# Shaping an antibody against Sle1_107

A binder for this site on Sle1_107, a Streptomyces protein, has to satisfy two kinds of surface at once. One is a loop that mixes greasy and polar side chains, and the other is a set of strands with charged groups nearby. Covering the hydrophobic parts can pay, provided that polar groups stripped of water find new partners.

The target sequence is: MARFQIVTTDDQAHTEGEPSFAFQSLGHDSVRLTTYDHDGDYVVLRYEHGLELSIPEHRIKHIATTPAA

The starting antibody Fv is: VH: QVQLQESGPGLVKPSETLSLTCAVSGYSMNSGIAYGWIRQPPGKGLEWIGSIEVDGVRSYNPSLKSRVTISVDTSKNQFSLKLSSVTAADTAVYYCAGLRISRRDIDNWGQGTLVTVSS VL: QSVLTQPPSVSAAPGQKVTISCSGSSSIMSRINISWYQQLPGTAPKKLIYDNSKRASGIPDRFSGSKSGTSATLGITGLQTGDEADYYCGTVSLASAAVFGGGTKLEIK

Structure prediction before any mutation:
């Protein structure tokens, strides 16, 4: 069960545990989004193997979370 | 026709921050273009440092990510690199580049600027 | 090991032909498009080939590219002394991450 989803202003969704194919040039066929952090004016999406994307907070539409079980 | 030009100090002392700016001209703003920094130590190969998209989304080489900040200023048509805590291993020619995502290639390169890390 | 592997050097005489390889794992190579860059001594890299086999604008047809299986190949025919350079294969991911092979030095003897 996903614990969070980050939706950007262009309506792209980044869901915990979902595979990303966006880092293939770095030798990873797919990597899963594991966590996020706020870092200044950015939300940092952290993937497996230390891969990350930093998204400006003004491009974040919302972050949905589910309560911990 | 897009043109890219690096600027910044050519000499940086160890432990300080390397700071470069790339001026972008001749391009039309559109999705699918990212702007990146690539370096080449003398006599060695090309190493991607990081990239930034026009909307501000950034990605970094995982080997450098703890020391790298890339930013964009669309009002000035510029993007920048800061690399903190430099050592002699960071001596390289630094290129700014235009990355065309749809073609999976680097469409444009700056002329490159040598940055030497030395006391 | 790097994602893309190139031989460190190749050599040939003027007028001959040469190929330069760029290899990677089958899973990665099936999902990426390879570009090729020429770096003349003391200059910035210049794009030769993109999308595996398409020549960049102004590049003569004696430069060719192909990709099959786990390998991509740059072919250069009619070698000239001005072709002495370093050649890099590379690609860019959807996350705007670039990678290059280690480069191949072409020596014209």

H: marks the antibody's heavy chain and L: its light chain, each numbered sequentially, and unprefixed residues belong to the target. All structures and binding changes here come from a computer model's assessment of each variant, and none is measured. Each trial mutates the working design, meaning the best so far. At first this is the starting antibody, which the model cannot place confidently on the target.

## 1. H:Gly56 and L:Ala95

With H:glycine 56 to valine and L:alanine 95 to glutamine in place, predicted binding is weaker than for the starting design. The mutations enlarge small residues in CDR-H2 and CDR-L3, two of the antibody's binding loops. Neither design has a reliable pose, so contacts cannot explain the decline. Both mutations are dropped.

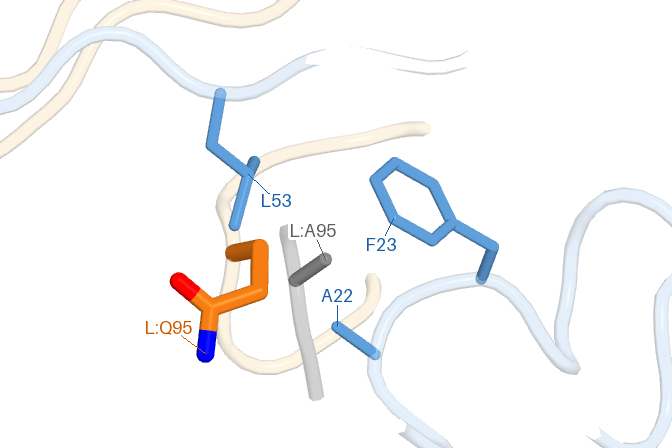
L:alanine 95 to glutamine near Ala22, Phe23 and Leu53, with the old side chain gray, the new one orange and target residues blue. Only one of the repeated predictions is pictured each time, with dashes for its possible hydrogen bonds; the text counts only contacts that most of the models share.

## 2. H:Arg58 and L:Leu94

Relative to the working design, H:arginine 58 to serine and L:leucine 94 to arginine weaken the predicted interaction. CDR-H2 gives up a positive charge, while CDR-L3 gains one in place of a hydrophobic group. The placement remains too uncertain to interpret, and the starting design stays.

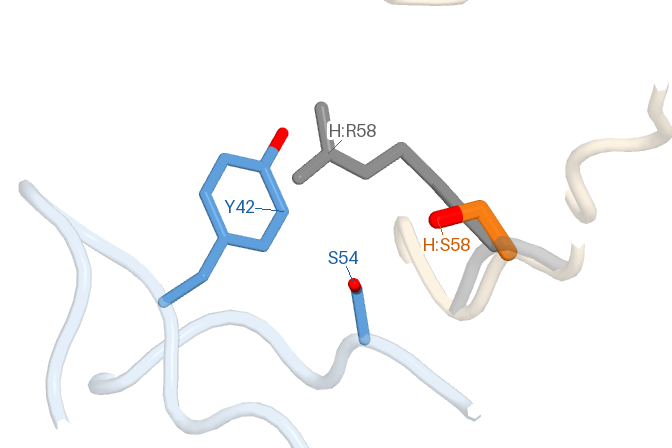
H:arginine 58 to serine beside Tyr42 and Ser54.

## 3. L:Ile32 and L:Val99

The computed verdict on L:isoleucine 32 to leucine with L:valine 99 to glutamine is favorable. A credible pose now emerges, in which L:Leu32 of CDR-L1 rests against Gln24 and L:Gln99 of CDR-L3 against Ser25. Glutamine's longer, polar side chain plausibly suits a serine neighbor, though either mutation could be responsible. Both enter the working design.

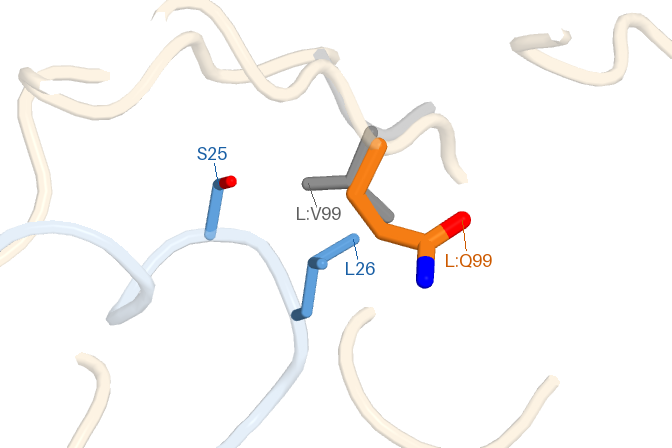
L:valine 99 to glutamine beside Ser25 and Leu26.

## 4. H:Arg58 and H:Ile101

H:arginine 58 to leucine with H:isoleucine 101 to threonine is predicted to bind far better than the working design. Like the arginine, H:Leu58 lies against Tyr42 and Ser54 and makes a backbone-to-backbone hydrogen bond with Ser54. H:101, in CDR-H3, has no lasting target contact in either form. Elsewhere, L:Leu32 gains contact with Ser25, while L:Ile28 and L:Arg31 stop packing against Asp29.

Leucine may cover the tyrosine ring without the cost of partly burying a charge, but the threonine could also contribute. Both mutations carry forward.

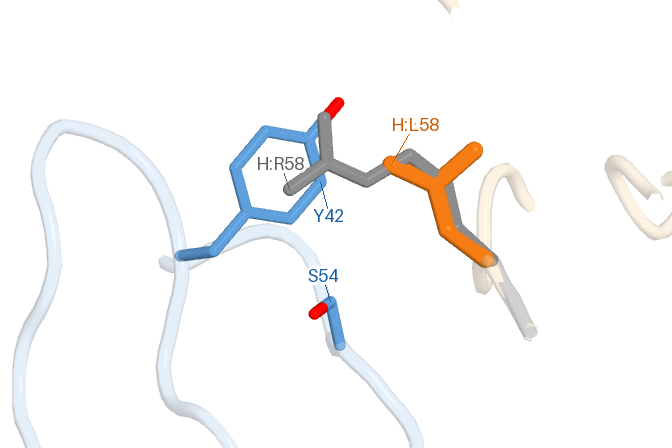
H:arginine 58 to leucine beside Tyr42 and Ser54.

## 5. L:Arg31 and L:Leu94

If the binder takes on L:arginine 31 to asparagine and L:leucine 94 to phenylalanine, its predicted engagement with the target is impaired. L:Asn31 still touches Gln24, but a neutral amide cannot keep the arginine's salt bridge to Asp29. L:Phe94 only grazes Ala22, where leucine sat snugly, and L:Ala95 loses contact with Phe23. A new hydrogen bond from L:Ser27 to Asp29 apparently does not make up for these losses, and the pair is discarded.

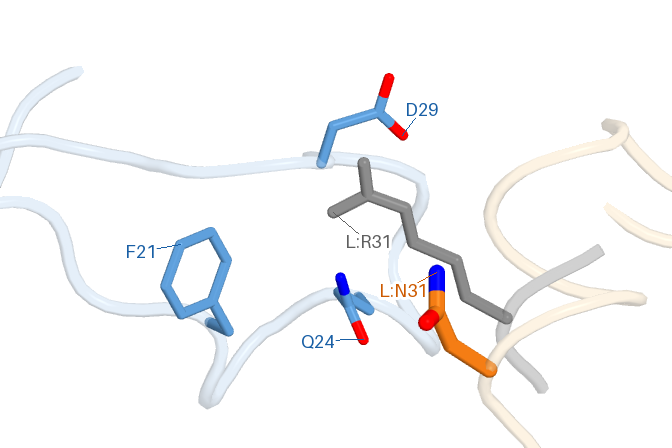
L:arginine 31 to asparagine near Phe21, Gln24 and Asp29.

## 6. L:Ser27 and L:Leu94

With L:serine 27 to aspartate and L:leucine 94 to isoleucine, modelled binding is much weaker. The serine brushed Asp29, whereas the aspartate makes no steady contact, perhaps because the two carboxylates repel. L:Ile94 keeps the contact with Ala22. L:Ile28 gains Asp29 as a neighbor, but L:Leu32 loses Ser25. The blame cannot be divided, and neither mutation is kept.

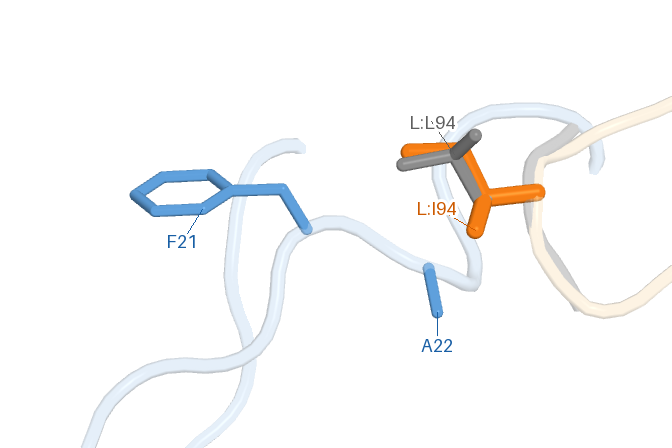
L:leucine 94 to isoleucine beside Phe21 and Ala22.

## 7. H:Leu58 and L:Gln99

Compared with the working design, H:leucine 58 to arginine and L:glutamine 99 to valine make the predicted interaction far weaker. Both restore starting residues, and both keep their partners: Tyr42 and Ser54 for H:58, Ser25 for L:99. The only contact lost is between H:Val57 and Ile55. The size of the drop suggests that the chemistry of a contact matters as well as its presence. H:Leu58 and L:Gln99 stay.

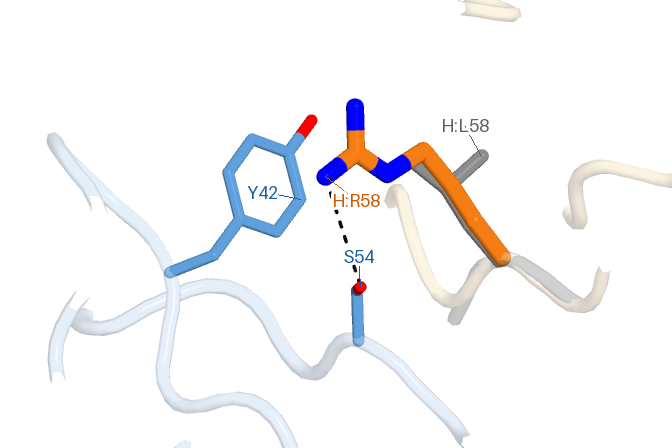
H:leucine 58 to arginine beside Tyr42 and Ser54.

## 8. H:Asp55 and L:Ser93

For H:aspartate 55 to valine with L:serine 93 to tyrosine, the predicted effect is unfavorable. H:Asp55 held Arg59 through a salt bridge, packing and a backbone hydrogen bond, and valine keeps none of these. L:Ser93 hydrogen-bonded to Ser25 and the backbone of Ala22 while nestling against Phe23 and Ser25. The much larger tyrosine instead meets Pro19 and Phe21, and the antibody adopts a different pose. Removing two polar anchors together probably explains the shift. The working design stands.

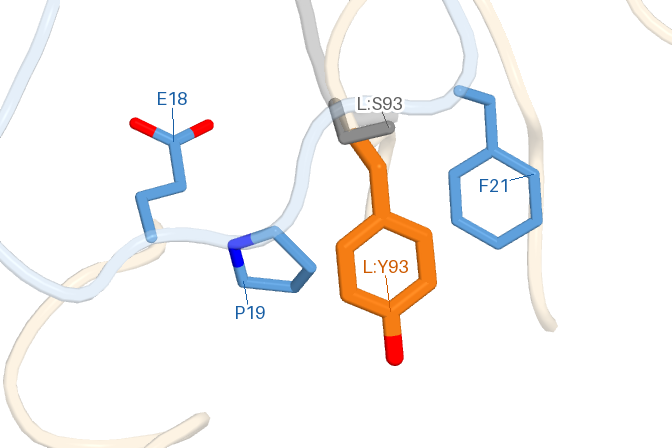
L:serine 93 to tyrosine near Glu18, Pro19 and Phe21, with the old binder overlaid on the new pose.

## 9. H:Arg103 and L:Ser53

H:arginine 103 to tyrosine with L:serine 53 to asparagine is expected to bind better than the working design. Neither position, in CDR-H3 and CDR-L2 respectively, touches the target consistently before or after, so the contacts do not explain the gain. Both mutations are adopted.

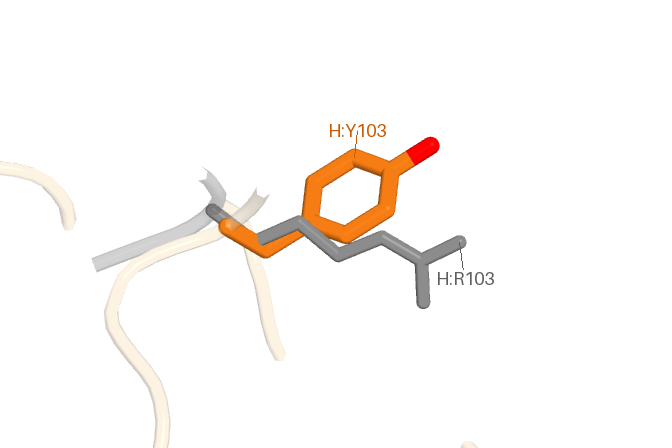
H:arginine 103 to tyrosine, with no target residue close enough to draw.

## 10. H:Val57 and L:Leu94

If the binder takes on H:valine 57 to phenylalanine and L:leucine 94 to tryptophan, its engagement will likely be severely impaired. H:Phe57 keeps Leu53 and Ile55 and adds Arg59, while L:Trp94 keeps Ala22 and adds Phe21 and Leu53. H:Asp55 also hydrogen-bonds to the target's His58, and H:Pro62 reaches Leu26.

However, L:Ser93 stops packing against Phe23 and Ser25, and L:Ala95 loses its backbone hydrogen bond to Ala22. The large rings may pry CDR-L3 off the target loop, at a cost their new contacts cannot repay. Both are rejected.

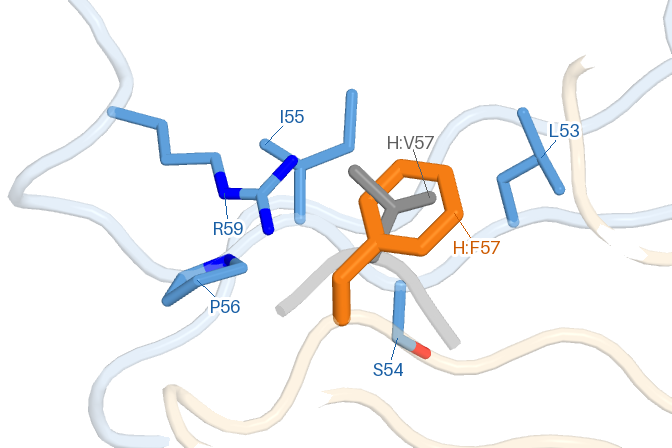
H:valine 57 to phenylalanine near Leu53, Ile55 and Arg59.

## 11. H:Gly56 and L:Ser93

With H:glycine 56 to serine and L:serine 93 to asparagine in place, predicted binding is far weaker. The model no longer finds a dependable pose. The glycine sat just within reach of Tyr42, Ser54 and Pro56, and the serine fitted against Ala22, Phe23 and Ser25. Both positions have now fared badly with two larger replacements, which suggests limited room, although neither is tested alone. The working design is unchanged.

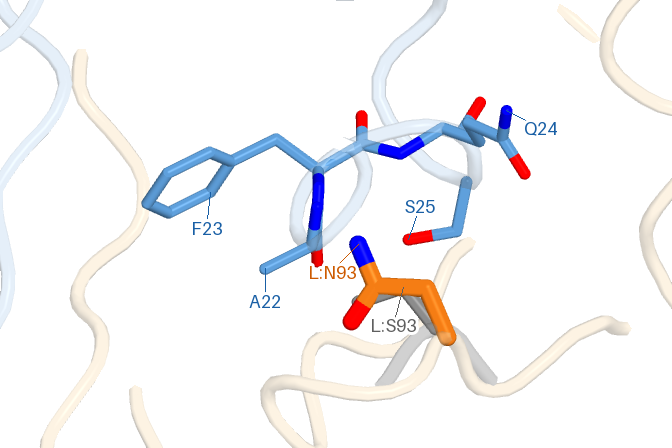
L:serine 93 to asparagine near Ala22, Phe23 and Ser25, with the variant overlaid on the earlier pose.

## 12. H:Val57 and H:Leu58

Relative to the working design, H:valine 57 to threonine and H:leucine 58 to arginine weaken the computed interaction. Threonine resembles valine in shape but swaps a methyl for a hydroxyl. It gives up the close fit against Leu53 and Ile55 and only skims Ser54, Ile55 and Pro56. H:Arg58 keeps the leucine's contacts. This strand seems to prefer nonpolar partners, and both mutations are set aside.

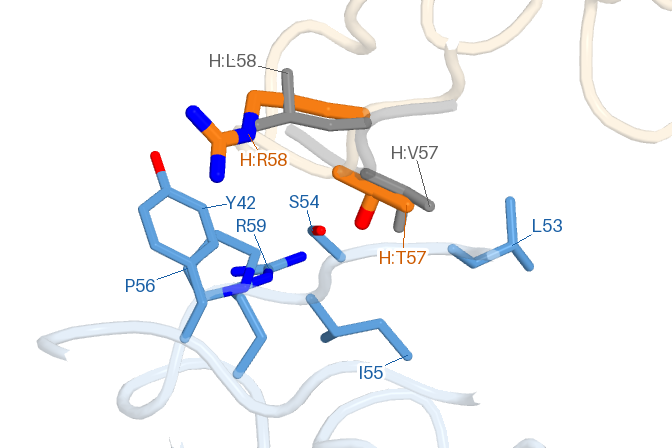
H:leucine 58 to arginine and H:valine 57 to threonine near Tyr42, Leu53, Ser54 and Ile55.

## 13. H:Glu53 and H:Leu58

The prediction for H:glutamate 53 to aspartate with H:leucine 58 to isoleucine is favorable. H:53 has no persistent target contact with either acid. H:Ile58 no longer packs against Ser54 but retains the backbone hydrogen bond to it and the contact with Tyr42, while L:Ser27 settles against Asp29. Isoleucine branches close to the backbone and favors extended conformations, which may steady the pairing with the target strand. The aspartate could also help indirectly, and both join the working design.

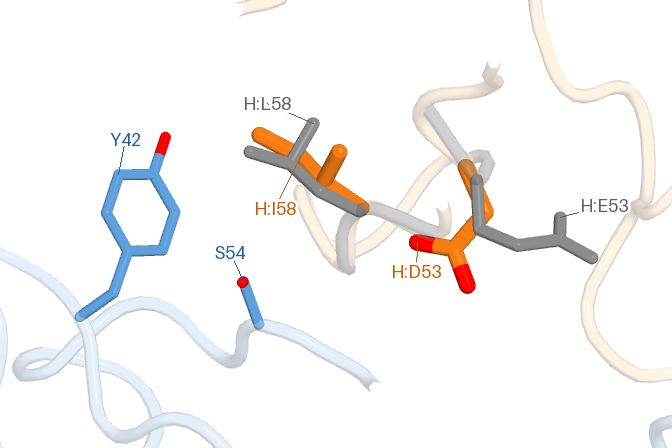
H:leucine 58 to isoleucine and H:glutamate 53 to aspartate, with Tyr42 and Ser54.

## 14. L:Ala95 and L:Ser96

L:alanine 95 to serine with L:serine 96 to phenylalanine is predicted to bind about as well as the working design. L:Ser95 preserves the backbone hydrogen bond to Ala22 and the packing against Ala22 and Phe23, and its hydroxyl adds a bond to the Ala22 backbone. That bond may merely replace one with water. L:96 stays clear of the target in both forms. Neither mutation is carried forward.

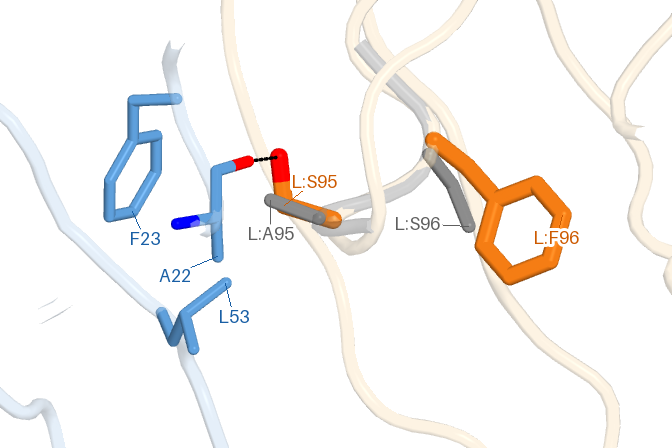
L:alanine 95 to serine and L:serine 96 to phenylalanine, with Ala22, Phe23 and Leu53.

## 15. H:Ile58 and L:Leu94

If the binder takes on H:isoleucine 58 to leucine and L:leucine 94 to isoleucine, its engagement is expected to weaken. H:Leu58 regains packing against Ser54, and L:Ile94 still meets Ala22, so no lost contact explains the result. These isomers differ only in branching, which points to fine shape preferences at one or both positions. Both mutations are dropped.

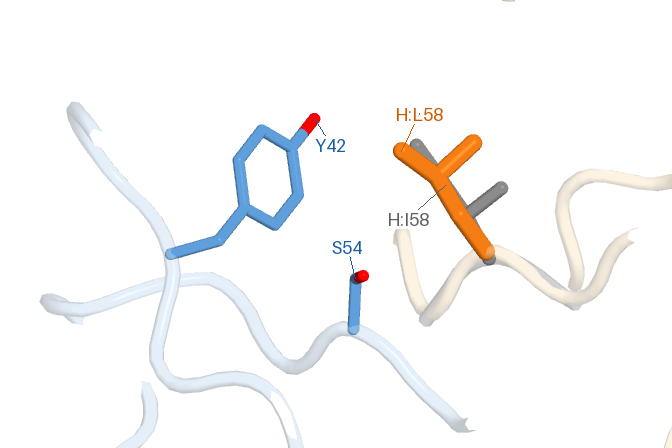
H:isoleucine 58 to leucine beside Tyr42 and Ser54.

## What the target wants

The best design overall is the one from trial 13: VH: QVQLQESGPGLVKPSETLSLTCAVSGYSMNSGIAYGWIRQPPGKGLEWIGSIDVDGVISYNPSLKSRVTISVDTSKNQFSLKLSSVTAADTAVYYCAGLRTSYRDIDNWGQGTLVTVSS VL: QSVLTQPPSVSAAPGQKVTISCSGSSSIMSRLNISWYQQLPGTAPKKLIYDNNKRASGIPDRFSGSKSGTSATLGITGLQTGDEADYYCGTVSLASAAQFGGGTKLEIK

It carries H:Asp53, H:Ile58, H:Thr101, H:Tyr103, L:Leu32, L:Asn53 and L:Gln99. It has a confident modelled interface and is predicted to bind far better than the start.

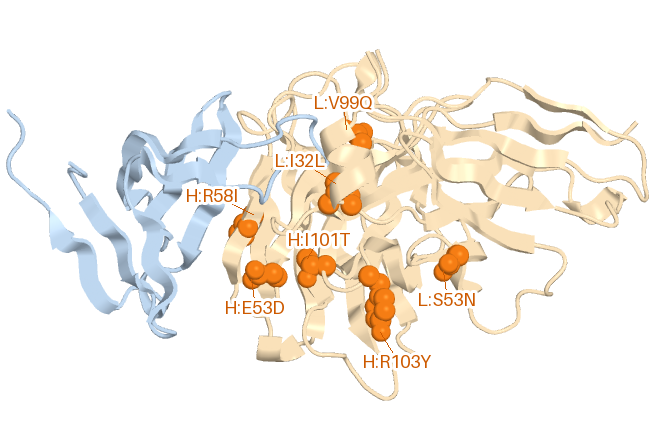
The final complex, with the target pale blue, the binder pale orange and side chains that differ from the start as orange spheres.

Because the mutations come in pairs, preferences at single positions are inferences. Along the target strands, the predictions favor compact hydrophobic side chains in CDR-H2: valine at H:57 against Leu53 and Ile55, and isoleucine at H:58 against Tyr42, its backbone bonded to Ser54. Glycine suits H:56, and an acid at H:55 pairs with Arg59. The framework contributes too, with H:Trp48 on Leu26, H:Pro62 on Leu51 and H:Lys65 forming a salt bridge to Glu52, despite the like charge of nearby Arg46.

Along the target loop, the predictions favor a close fit with hydrogen bonds to the backbone. That means serine at L:93, leucine at L:94 and alanine or serine at L:95 around Ala22 and Phe23, with glutamine at L:99 bonding to the Ser25 backbone. L:Arg31 and L:Leu32 cover Gln24, and a neutral L:Ser27 sits beside Asp29.

The predictions disfavor aromatic bulk at H:57 and L:94, larger residues at H:56 and L:93, polar or charged side chains at H:57 and H:58, and an acid facing Asp29. Added contacts appear to be a poor trade when they disturb the fit of CDR-L3 against the target loop.